Swaps on a two-helix minibinder against an SKP1-like protein from Solanum

The target is an SKP1-like protein from Solanum.

Target sequence: MASKKLVLKSSDGDEFEIEESIAVQSGTIKNMVDDDYTLIPLPNVNTQKLILIIEYMNKHAEKTDSNEEEIKEFDKEFLKDKNYQNMFELVVAANYLHISDLMNLLCQTIADRIKNKSVKAIREIFGIINDYTPEEEERVREEHKWAHEGEDIDESLD

Starting binder sequence: MSAEEVAEELAEADAEFNRAVIKFLQTLVTMAKLQEKLDDDDEDDSEETREETEEELEAAQEELREAKEDVEETAEYLEALERLA

Predicted structure:
Amino acid sequence: MASKKLVLKSSDGDEFEIEESIAVQSGTIKNMVDDDYTLIPLPNVNTQKLILIIEYMNKHAEKTDSNEEEIKEFDKEFLKDKNYQNMFELVVAANYLHISDLMNLLCQTIADRIKNKSVKAIREIFGIINDYTPEEEERVREEHKWAHEGEDIDESLD
Amino acid sequence: MSAEEVAEELAEADAEFNRAVIKFLQTLVTMAKLQEKLDDDDEDDSEETREETEEELEAAQEELREAKEDVEETAEYLEALERLA
């Protein structure tokens, strides 16, 4: 029997149709499907993140023993143009949705990019990622102002 | 130290660095979820539940500081090993 279609509703109210067999890569969505839901609201995932996550899930649903290299190349291109903040926002969304393979991909990619940086650069990158929580104190931001000289952000980040 | 021994030590140091970064990122995710819970005006929660969430956030902030230190320490060790190679 062919997979049923689901409708995923973003926090922005946009709706996206997806096959159930693809969407159950998300543990969160799988649990709702198991409870007979076919319209699945995702209040913690905005439209921009949901589009990216659907793209990821569609490609990874194609995975077979014969196309592993194609999948690896997709993953590389999927993240190629994303900075640390973009990737961390996806980490949060992937965690909410319980997509283990996407979580692992994102965290490993961040770690690989950080690995070859100086300790000073790593501290700056952590400041960028940590700014995802906007209630961070103004004092932390003012310390970054005073430390702007000698900033060694990798040019390839942008 | 032989070239083979250096390569093995580098692989272990690399794995430790990866684990430290992953721990740091997981802690940040935990903090973001706790902060969202506090910022969400879901008023079904009691003030005692809100206080518990604030305590959890404070504990996660301490865990984050420790995870950040672990990343920095493993990064420094990796740099030192790469200079020896």

Every structure and every outcome below is a structure prediction model's view of the interface; none of it was measured in a lab.

1. The first variant carried three swaps: N18→Q and V21→I on the binder's first helix, and K68→R on its second. Predicted binding was reduced, so the starting design stayed the parent. In the parent, V21 packed against the target's A111, K68 lay against the target's F126, and N18 made only light contact with Q108, A111 and D112. The variant had no interface the model was sure of, so the new contacts can't be read. All three swaps keep the general character of the side chain, but Q18 and I21 are each slightly larger than what they replaced, and a snug fit near A111 may have had no room for that. The three weren't separated, so none can be singled out.

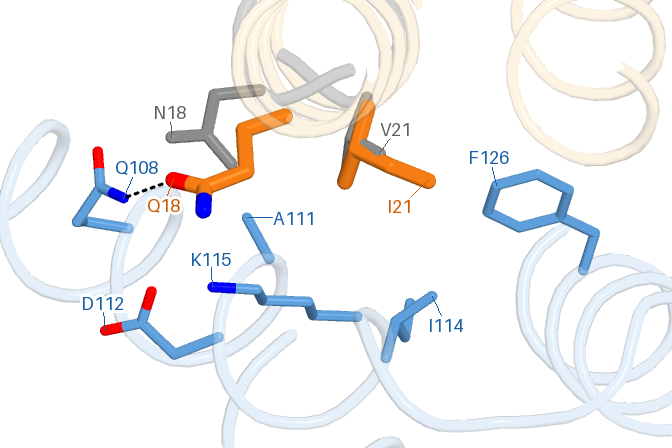
Close-up of V21→I and N18→Q near target residues Q108, A111, D112, I114, K115 and F126, with the old side chains in gray, the new ones in orange and the target's residues in blue. The close-ups each come from a single predicted structure, whose polar contacts are dashed; some don't hold up in repeat predictions, and the text doesn't count them.

2. Next came E72→A and L78→I, both on the second helix. The predicted effect was negative, and the parent didn't change. E72 had packed on the target's V119 and R123 and formed a salt bridge with R123, while L78 had rested on K115. The model gave no dependable placement for the variant. Alanine has neither the charge to pair with R123 nor the length to cover V119, which probably mattered, though L78→I may have contributed.

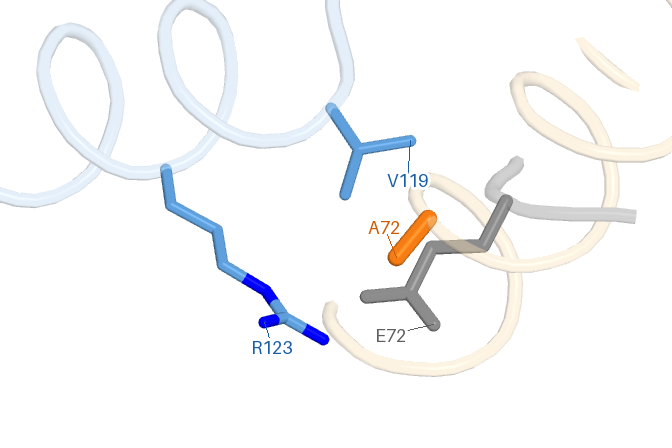
Close-up of E72→A beside target residues V119 and R123.

3. This variant paired L28→K on the first helix with E82→R near the end of the second. It was predicted to boost binding, a plain gain, and both swaps were carried into the new parent. L28 had packed on the target's F88, I129 and N130. K28 kept all of that and its side chain added an H-bond to the backbone of N130. At position 82, glutamate had no steady partner, whereas R82 formed an H-bond with the target's N116. L25 also picked up I129, and L78 let go of K115. The likely reason is that both new side chains could make polar contacts with the target's loops, but the two swaps can't be ranked against each other.

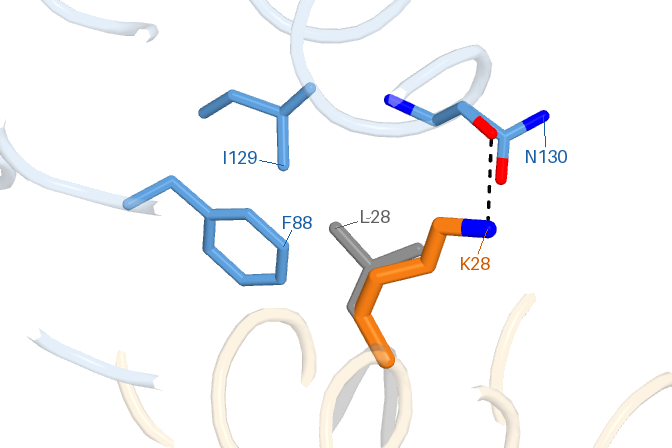
Close-up of L28→K beside target residues F88, I129 and N130.

4. I22→V and L25→F, close together on the first helix, were tried on the new parent. Computed binding went down, and the parent was kept. L25 sat among the target's F88, C107, I110 and I129, while I22 only grazed C107 and Q108. The model was no longer confident of where the variant docked. A phenylalanine ring is wider and more rigid than leucine, so it may not have fitted a pocket already filled by L25. That is an inference, since I22→V changed too.

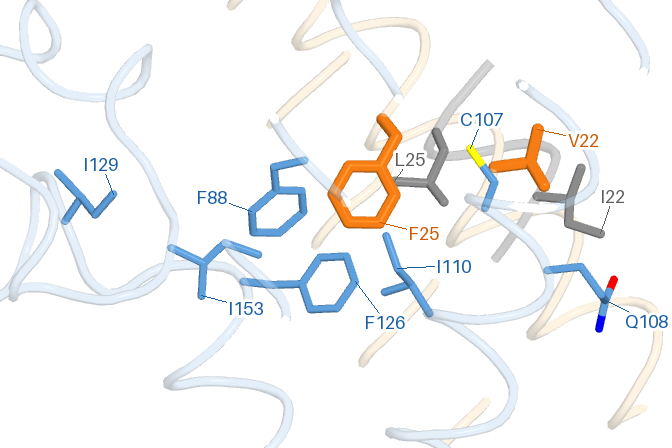
Close-up of L25→F and I22→V near target residues F88, C107, I110 and I129.

5. Three swaps were combined here: L25→F again, K28→L, which put back the original leucine, and V71→L on the second helix. The variant was expected to hurt binding, and the parent stood. K28 had been holding F88, I129 and N130, with its H-bond to the N130 backbone, and V71 had packed on the target's F126. No trustworthy interface came back. Leucine can't form the H-bond that K28 made, and the ring at position 25 was again present, so there are at least two plausible causes and no way to divide the loss between them.

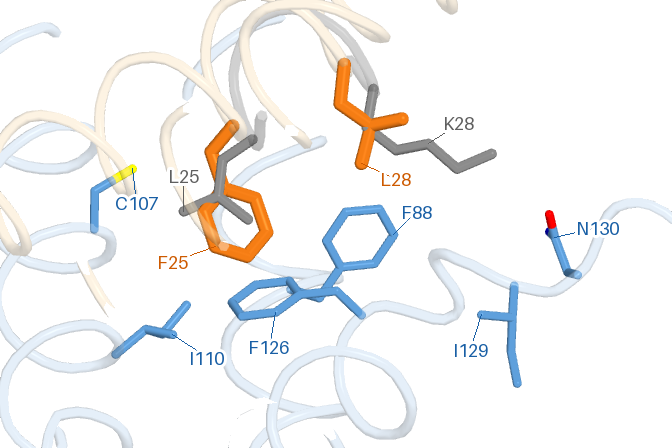
Close-up of L25→F and K28→L near target residues F88, C107, I110, I129 and N130.

6. I22→V returned, this time with V71→L. Predicted binding was reduced once more, and neither swap was kept. This time the interface could be read, and it had hardly moved: V22 still brushed C107, losing only a slight touch on Q108, and L71 still packed on F126 as V71 had. The contacts don't explain the drop. The most that can be said is that the extra bulk of leucine at position 71 brought no visible new contact.

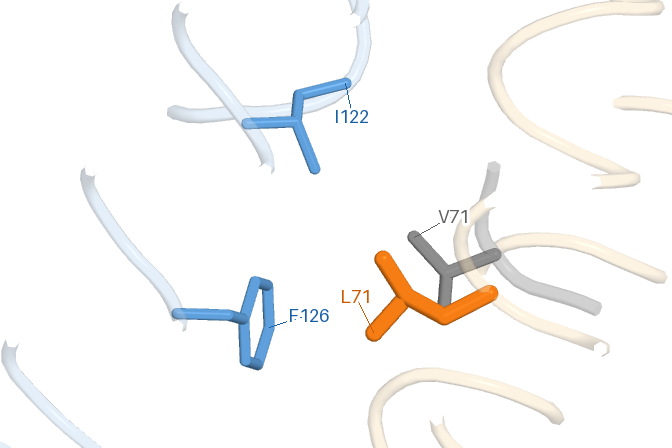
Close-up of V71→L near target residues I122 and F126.

7. The swaps were F17→L on the first helix and R82→T on the second. Together they were predicted to diminish binding, so the parent held. F17 had packed across the target's I114, K115 and I122, and R82 had its H-bond to N116. The variant lost any confident placement. Leucine is smaller than phenylalanine and would probably cover less of that greasy patch, while threonine is much shorter than arginine; either could be to blame.

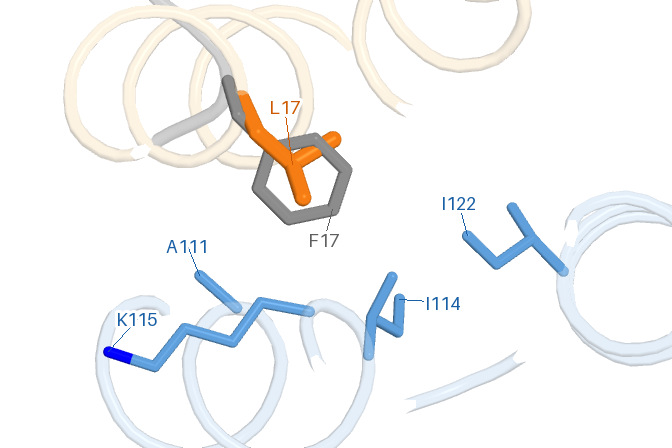
Close-up of F17→L near target residues A111, I114, K115 and I122.

8. D14→R and L25→I, both on the first helix, came next. Computed binding fell a long way, and the parent was unchanged. D14 had packed on the target's K115 and formed a salt bridge with it; L25 was the leucine seated among F88, C107, I110 and I129. The model offered no firm pose for the variant. Arginine would set a positive charge facing the positive K115, so repulsion is a reasonable guess, but the change of shape at L25 can't be excluded.

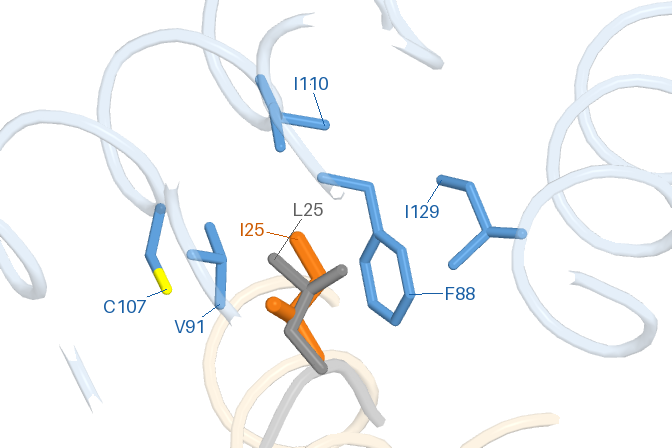
Close-up of L25→I near target residues F88, V91, C107, I110 and I129.

9. Two larger aromatics went in: V29→Y on the first helix and A75→W on the second. The predicted effect was strongly negative, and neither was carried forward. V29 had packed on the target's F88 and N95, and A75 had lightly touched V119 and I122. No reliable interface remained. Both swaps add a great deal of bulk where small side chains had faced the target, so crowding is the likely cause, at one site or both.

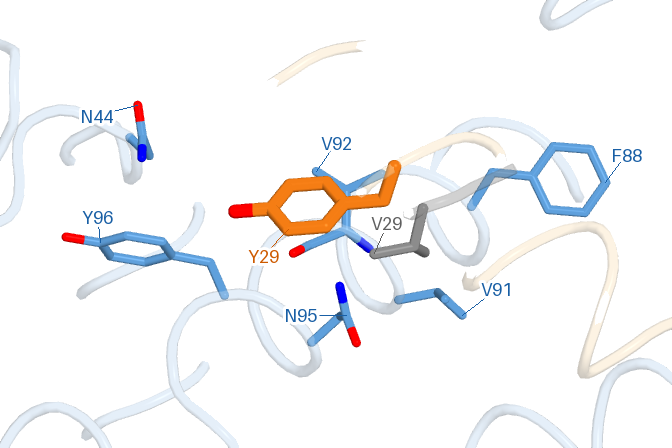
Close-up of V29→Y near target residues N44, F88, V91, V92, N95 and Y96.

10. This variant joined I22→V, F24→Y and V29→A, all on the first helix. Predicted binding was much improved, and all three swaps entered the parent. V22 now packed properly on C107. Y24 kept F126 but gave up I129, and A29 kept N95 but gave up F88. Elsewhere R82 began to pack on N116, while L25 lost I129 and K28 lost its H-bond to the N130 backbone. With about as much lost as gained, the contacts don't account for so large a gain. Slimmer side chains at 22 and 29 may have let the helix settle better, but that is a guess about a group of three.

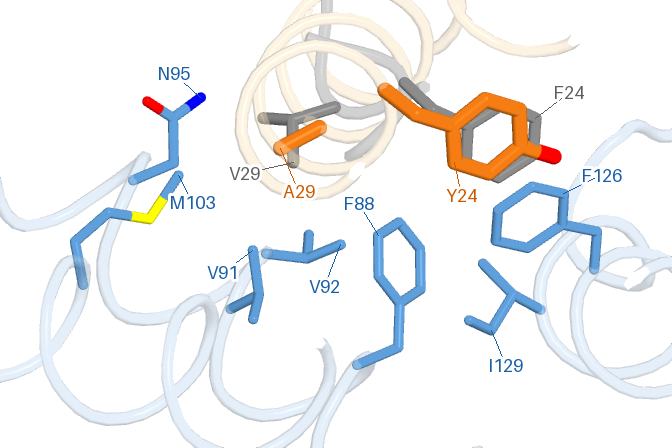
Close-up of V29→A and F24→Y near target residues F88, N95, F126 and I129.

11. V22→F and K33→N followed on the first helix. The pair was predicted to boost binding, a plain step up, and both became part of the parent. F22 held C107 and added Q108. K33 had only skimmed N95 and H98, whereas N33 formed an H-bond with N95 and packed on Y96. F17 also reached A111, A29 reached V91, and N18 gained an H-bond to K115. A larger greasy surface at 22 and a well-placed amide at 33 probably both played a part, in unknown shares.

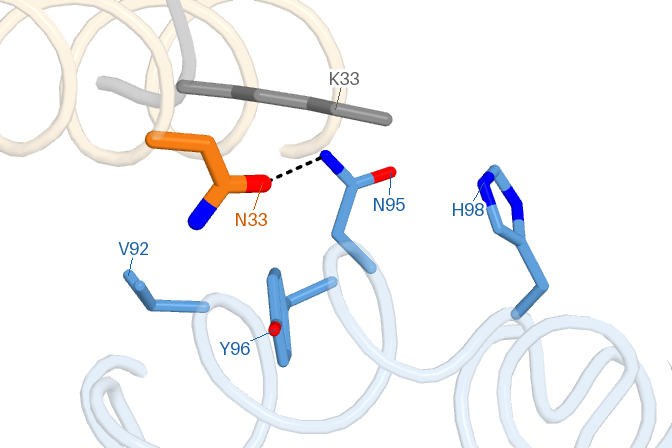
Close-up of K33→N near target residues V92, N95, Y96 and H98.

12. The swaps were T30→L on the first helix and A80→R on the second. Predicted binding was essentially unchanged, so the parent stayed. T30 had an H-bond to N95; L30 only touched that residue lightly. Position 80 met nothing steady on the target before or after. N18 also lost its H-bond to K115. Leucine can't replace threonine's H-bond, yet the outcome held, which suggests that this bond counts for little in the prediction.

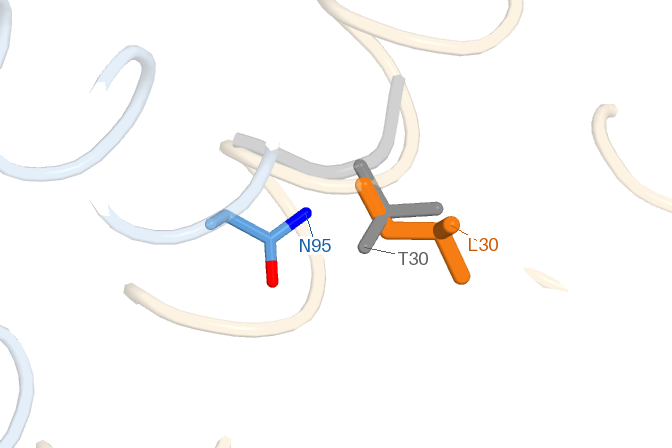
Close-up of T30→L beside target residue N95.

13. F22→V, A32→I and E36→R were combined on the first helix. The outcome was level with the parent, which was retained. V22 kept C107 and lost Q108. I32 kept V92 and spread onto F88, Y132 and P134. R36 still packed on N44, now with H-bonds to its side chain and backbone, and also met P134. Against that, F17 left A111 and E72 no longer packed on V119. The longer side chains at 32 and 36 reached more of the target, and the losses elsewhere may have cancelled the benefit.

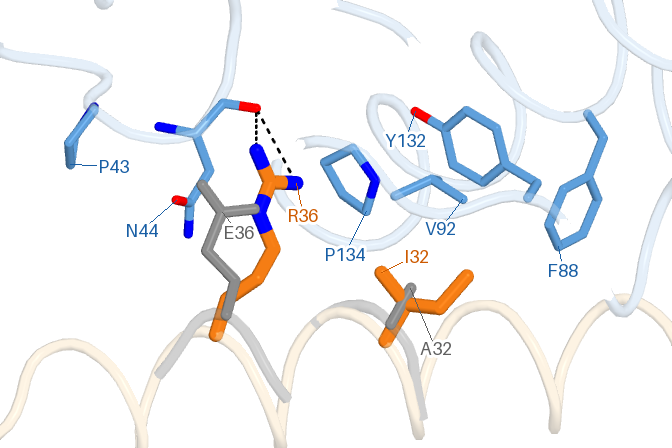
Close-up of A32→I and E36→R near target residues N44, F88, V92, Y132 and P134.

14. Q26→K on the first helix was paired with E72→D on the second. No real change was predicted, and the parent remained. K26 kept its packing on M103 and added an H-bond to N95. D72 kept the salt bridge with R123 but no longer packed on V119 or R123, as might be expected of a shorter side chain with the same charge. E76 gained a salt bridge with R123, which may have helped to even things out.

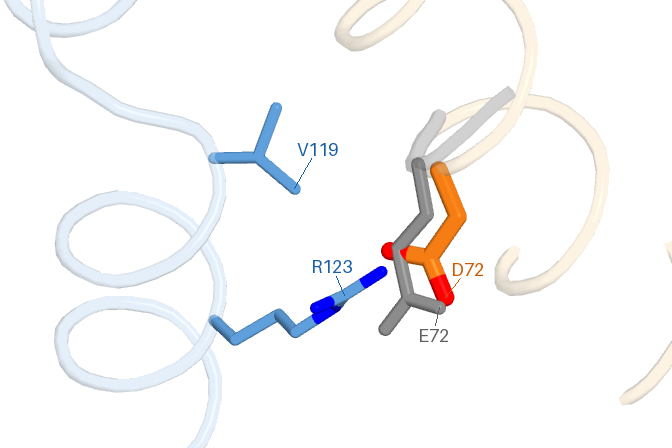
Close-up of E72→D beside target residues V119 and R123.

15. K28→Y and E36→A, both on the first helix, were tested together. Computed binding neither rose nor fell appreciably, and the parent was kept. K28 had packed on F88 and N130 with an H-bond to N130; Y28 packed on V92 and I129 instead. A36 barely met N44, where E36 had packed, and N18 again lost its H-bond to K115. Tyrosine's ring can pack on greasy neighbours, which may have offset the lost polar contact.

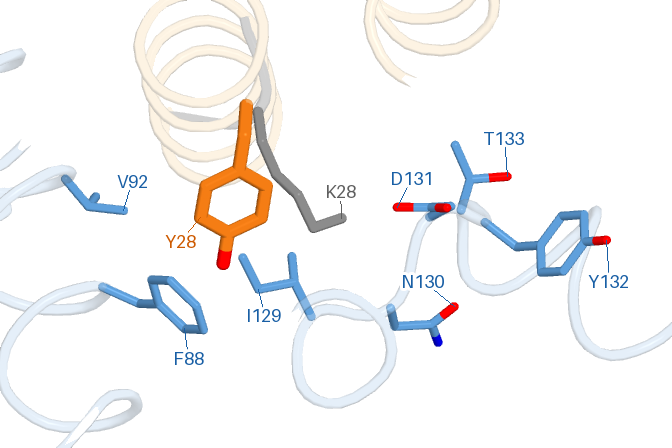
Close-up of K28→Y near target residues F88, V92, I129 and N130.

16. Here F22→Q and Y24→S on the first helix were joined by A75→I on the second. The variant was expected to hurt binding, and the parent was not replaced. Q22 gained an H-bond to N104 and stayed on C107 but lost Q108. S24 still packed on F126. I75 packed on K115, V119 and I122, more firmly than alanine had, while V21 lost I114. A polar glutamine is a poorer match than phenylalanine for the C107 surface, which may be the reason, although the other two swaps remain possible causes.

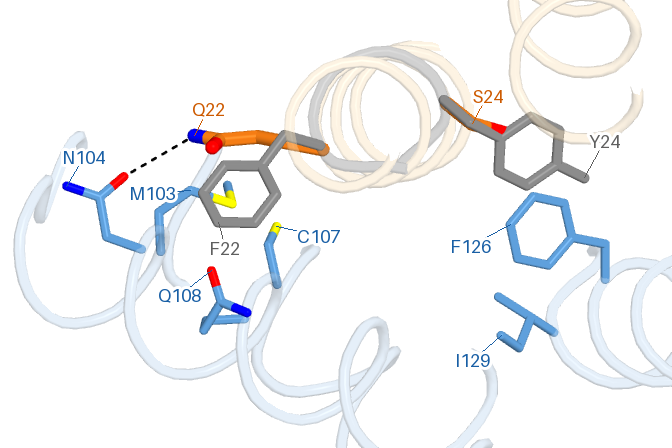
Close-up of F22→Q and Y24→S near target residues N104, C107, Q108 and F126.

17. Y24→E on the first helix came with E72→I on the second. Predicted binding was about the same, and the parent carried on. E24 still packed on F126. I72 lost the salt bridge with R123 but continued to pack on both V119 and R123, as a greasy side chain of that size plausibly can. Around them, F22 traded Q108 for M103, L25 gained F126, K28 lost its packing on N130, and V71 lost F126.

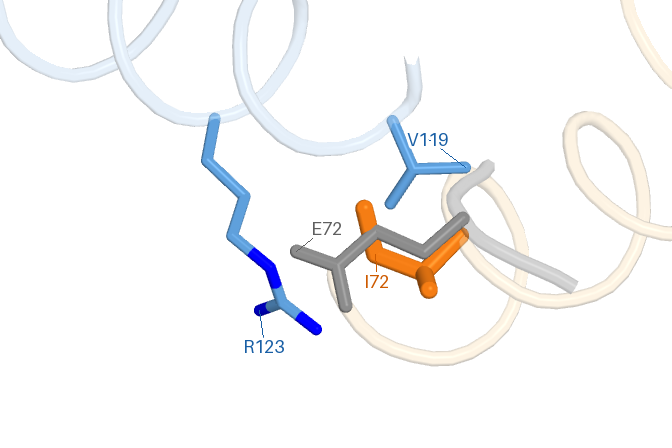
Close-up of E72→I beside target residues V119 and R123.

18. The swaps were F22→Y and Q26→G, both on the first helix. The prediction put this variant level with the parent, so neither was adopted. Y22 stayed on C107, gave up Q108, and added M103 and N104, with an H-bond to N104. G26, having no side chain, only brushed N95 and M103, where Q26 had packed on M103. N33 gained an H-bond to N44. The new contacts of tyrosine may have made up for what glycine gave away.

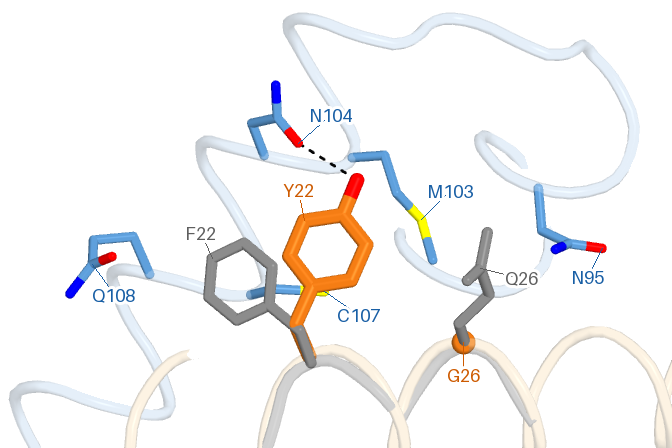
Close-up of F22→Y and Q26→G near target residues N95, M103, N104, C107 and Q108.

The best design overall was therefore the parent set by variant 11, which carries I22→F, F24→Y, L28→K, V29→A, K33→N and E82→R relative to the start. Its predicted binding is far better than that of the starting design, and the model is confident of its interface.

Final binder sequence: MSAEEVAEELAEADAEFNRAVFKYLQTKATMANLQEKLDDDDEDDSEETREETEEELEAAQEELREAKEDVEETAEYLEALRRLA

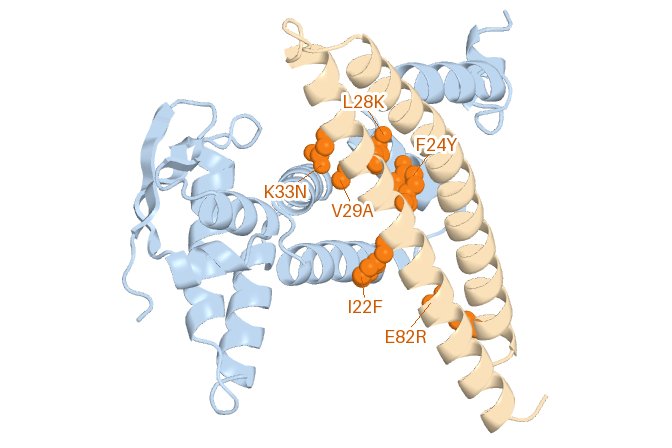
The whole final complex, with the target in pale blue, the binder in pale orange, and the side chains that differ from the start as orange spheres.

What the predictions favor for this target is a greasy first helix with charged and polar contacts around it. L25, set among F88, C107 and I110, is best left as leucine: every variant with phenylalanine or isoleucine there did worse, though always with other swaps present. F17, across A111, I114, K115 and I122, also looks worth keeping, on the evidence of one paired variant. Position 22, over C107, accepted valine, phenylalanine and tyrosine, while the one variant with glutamine lost ground. Position 29 seems to want a small side chain near N95, since alanine was part of the largest gain and tyrosine part of a large loss.

For charge, the predictions support an acid at 14 facing K115, and arginine at 82 beside N116, each with the doubt that comes from paired swaps. At 72, next to V119 and R123, glutamate, aspartate and isoleucine all held up, but alanine was in a losing pair, so the site may need either charge or bulk. Asparagine at 33 suits N95 and Y96. Lysine at 28 suits the N130 loop, though tyrosine did as well.

Positions 26, 30 and 36 look forgiving. Position 24 took tyrosine or glutamate against F126, and the variant with serine there lost for reasons that can't be pinned down. The things to avoid are extra bulk at 29 and perhaps at 75, a positive charge at 14, and leucine at 71, which appeared only in losing variants without a visible cause.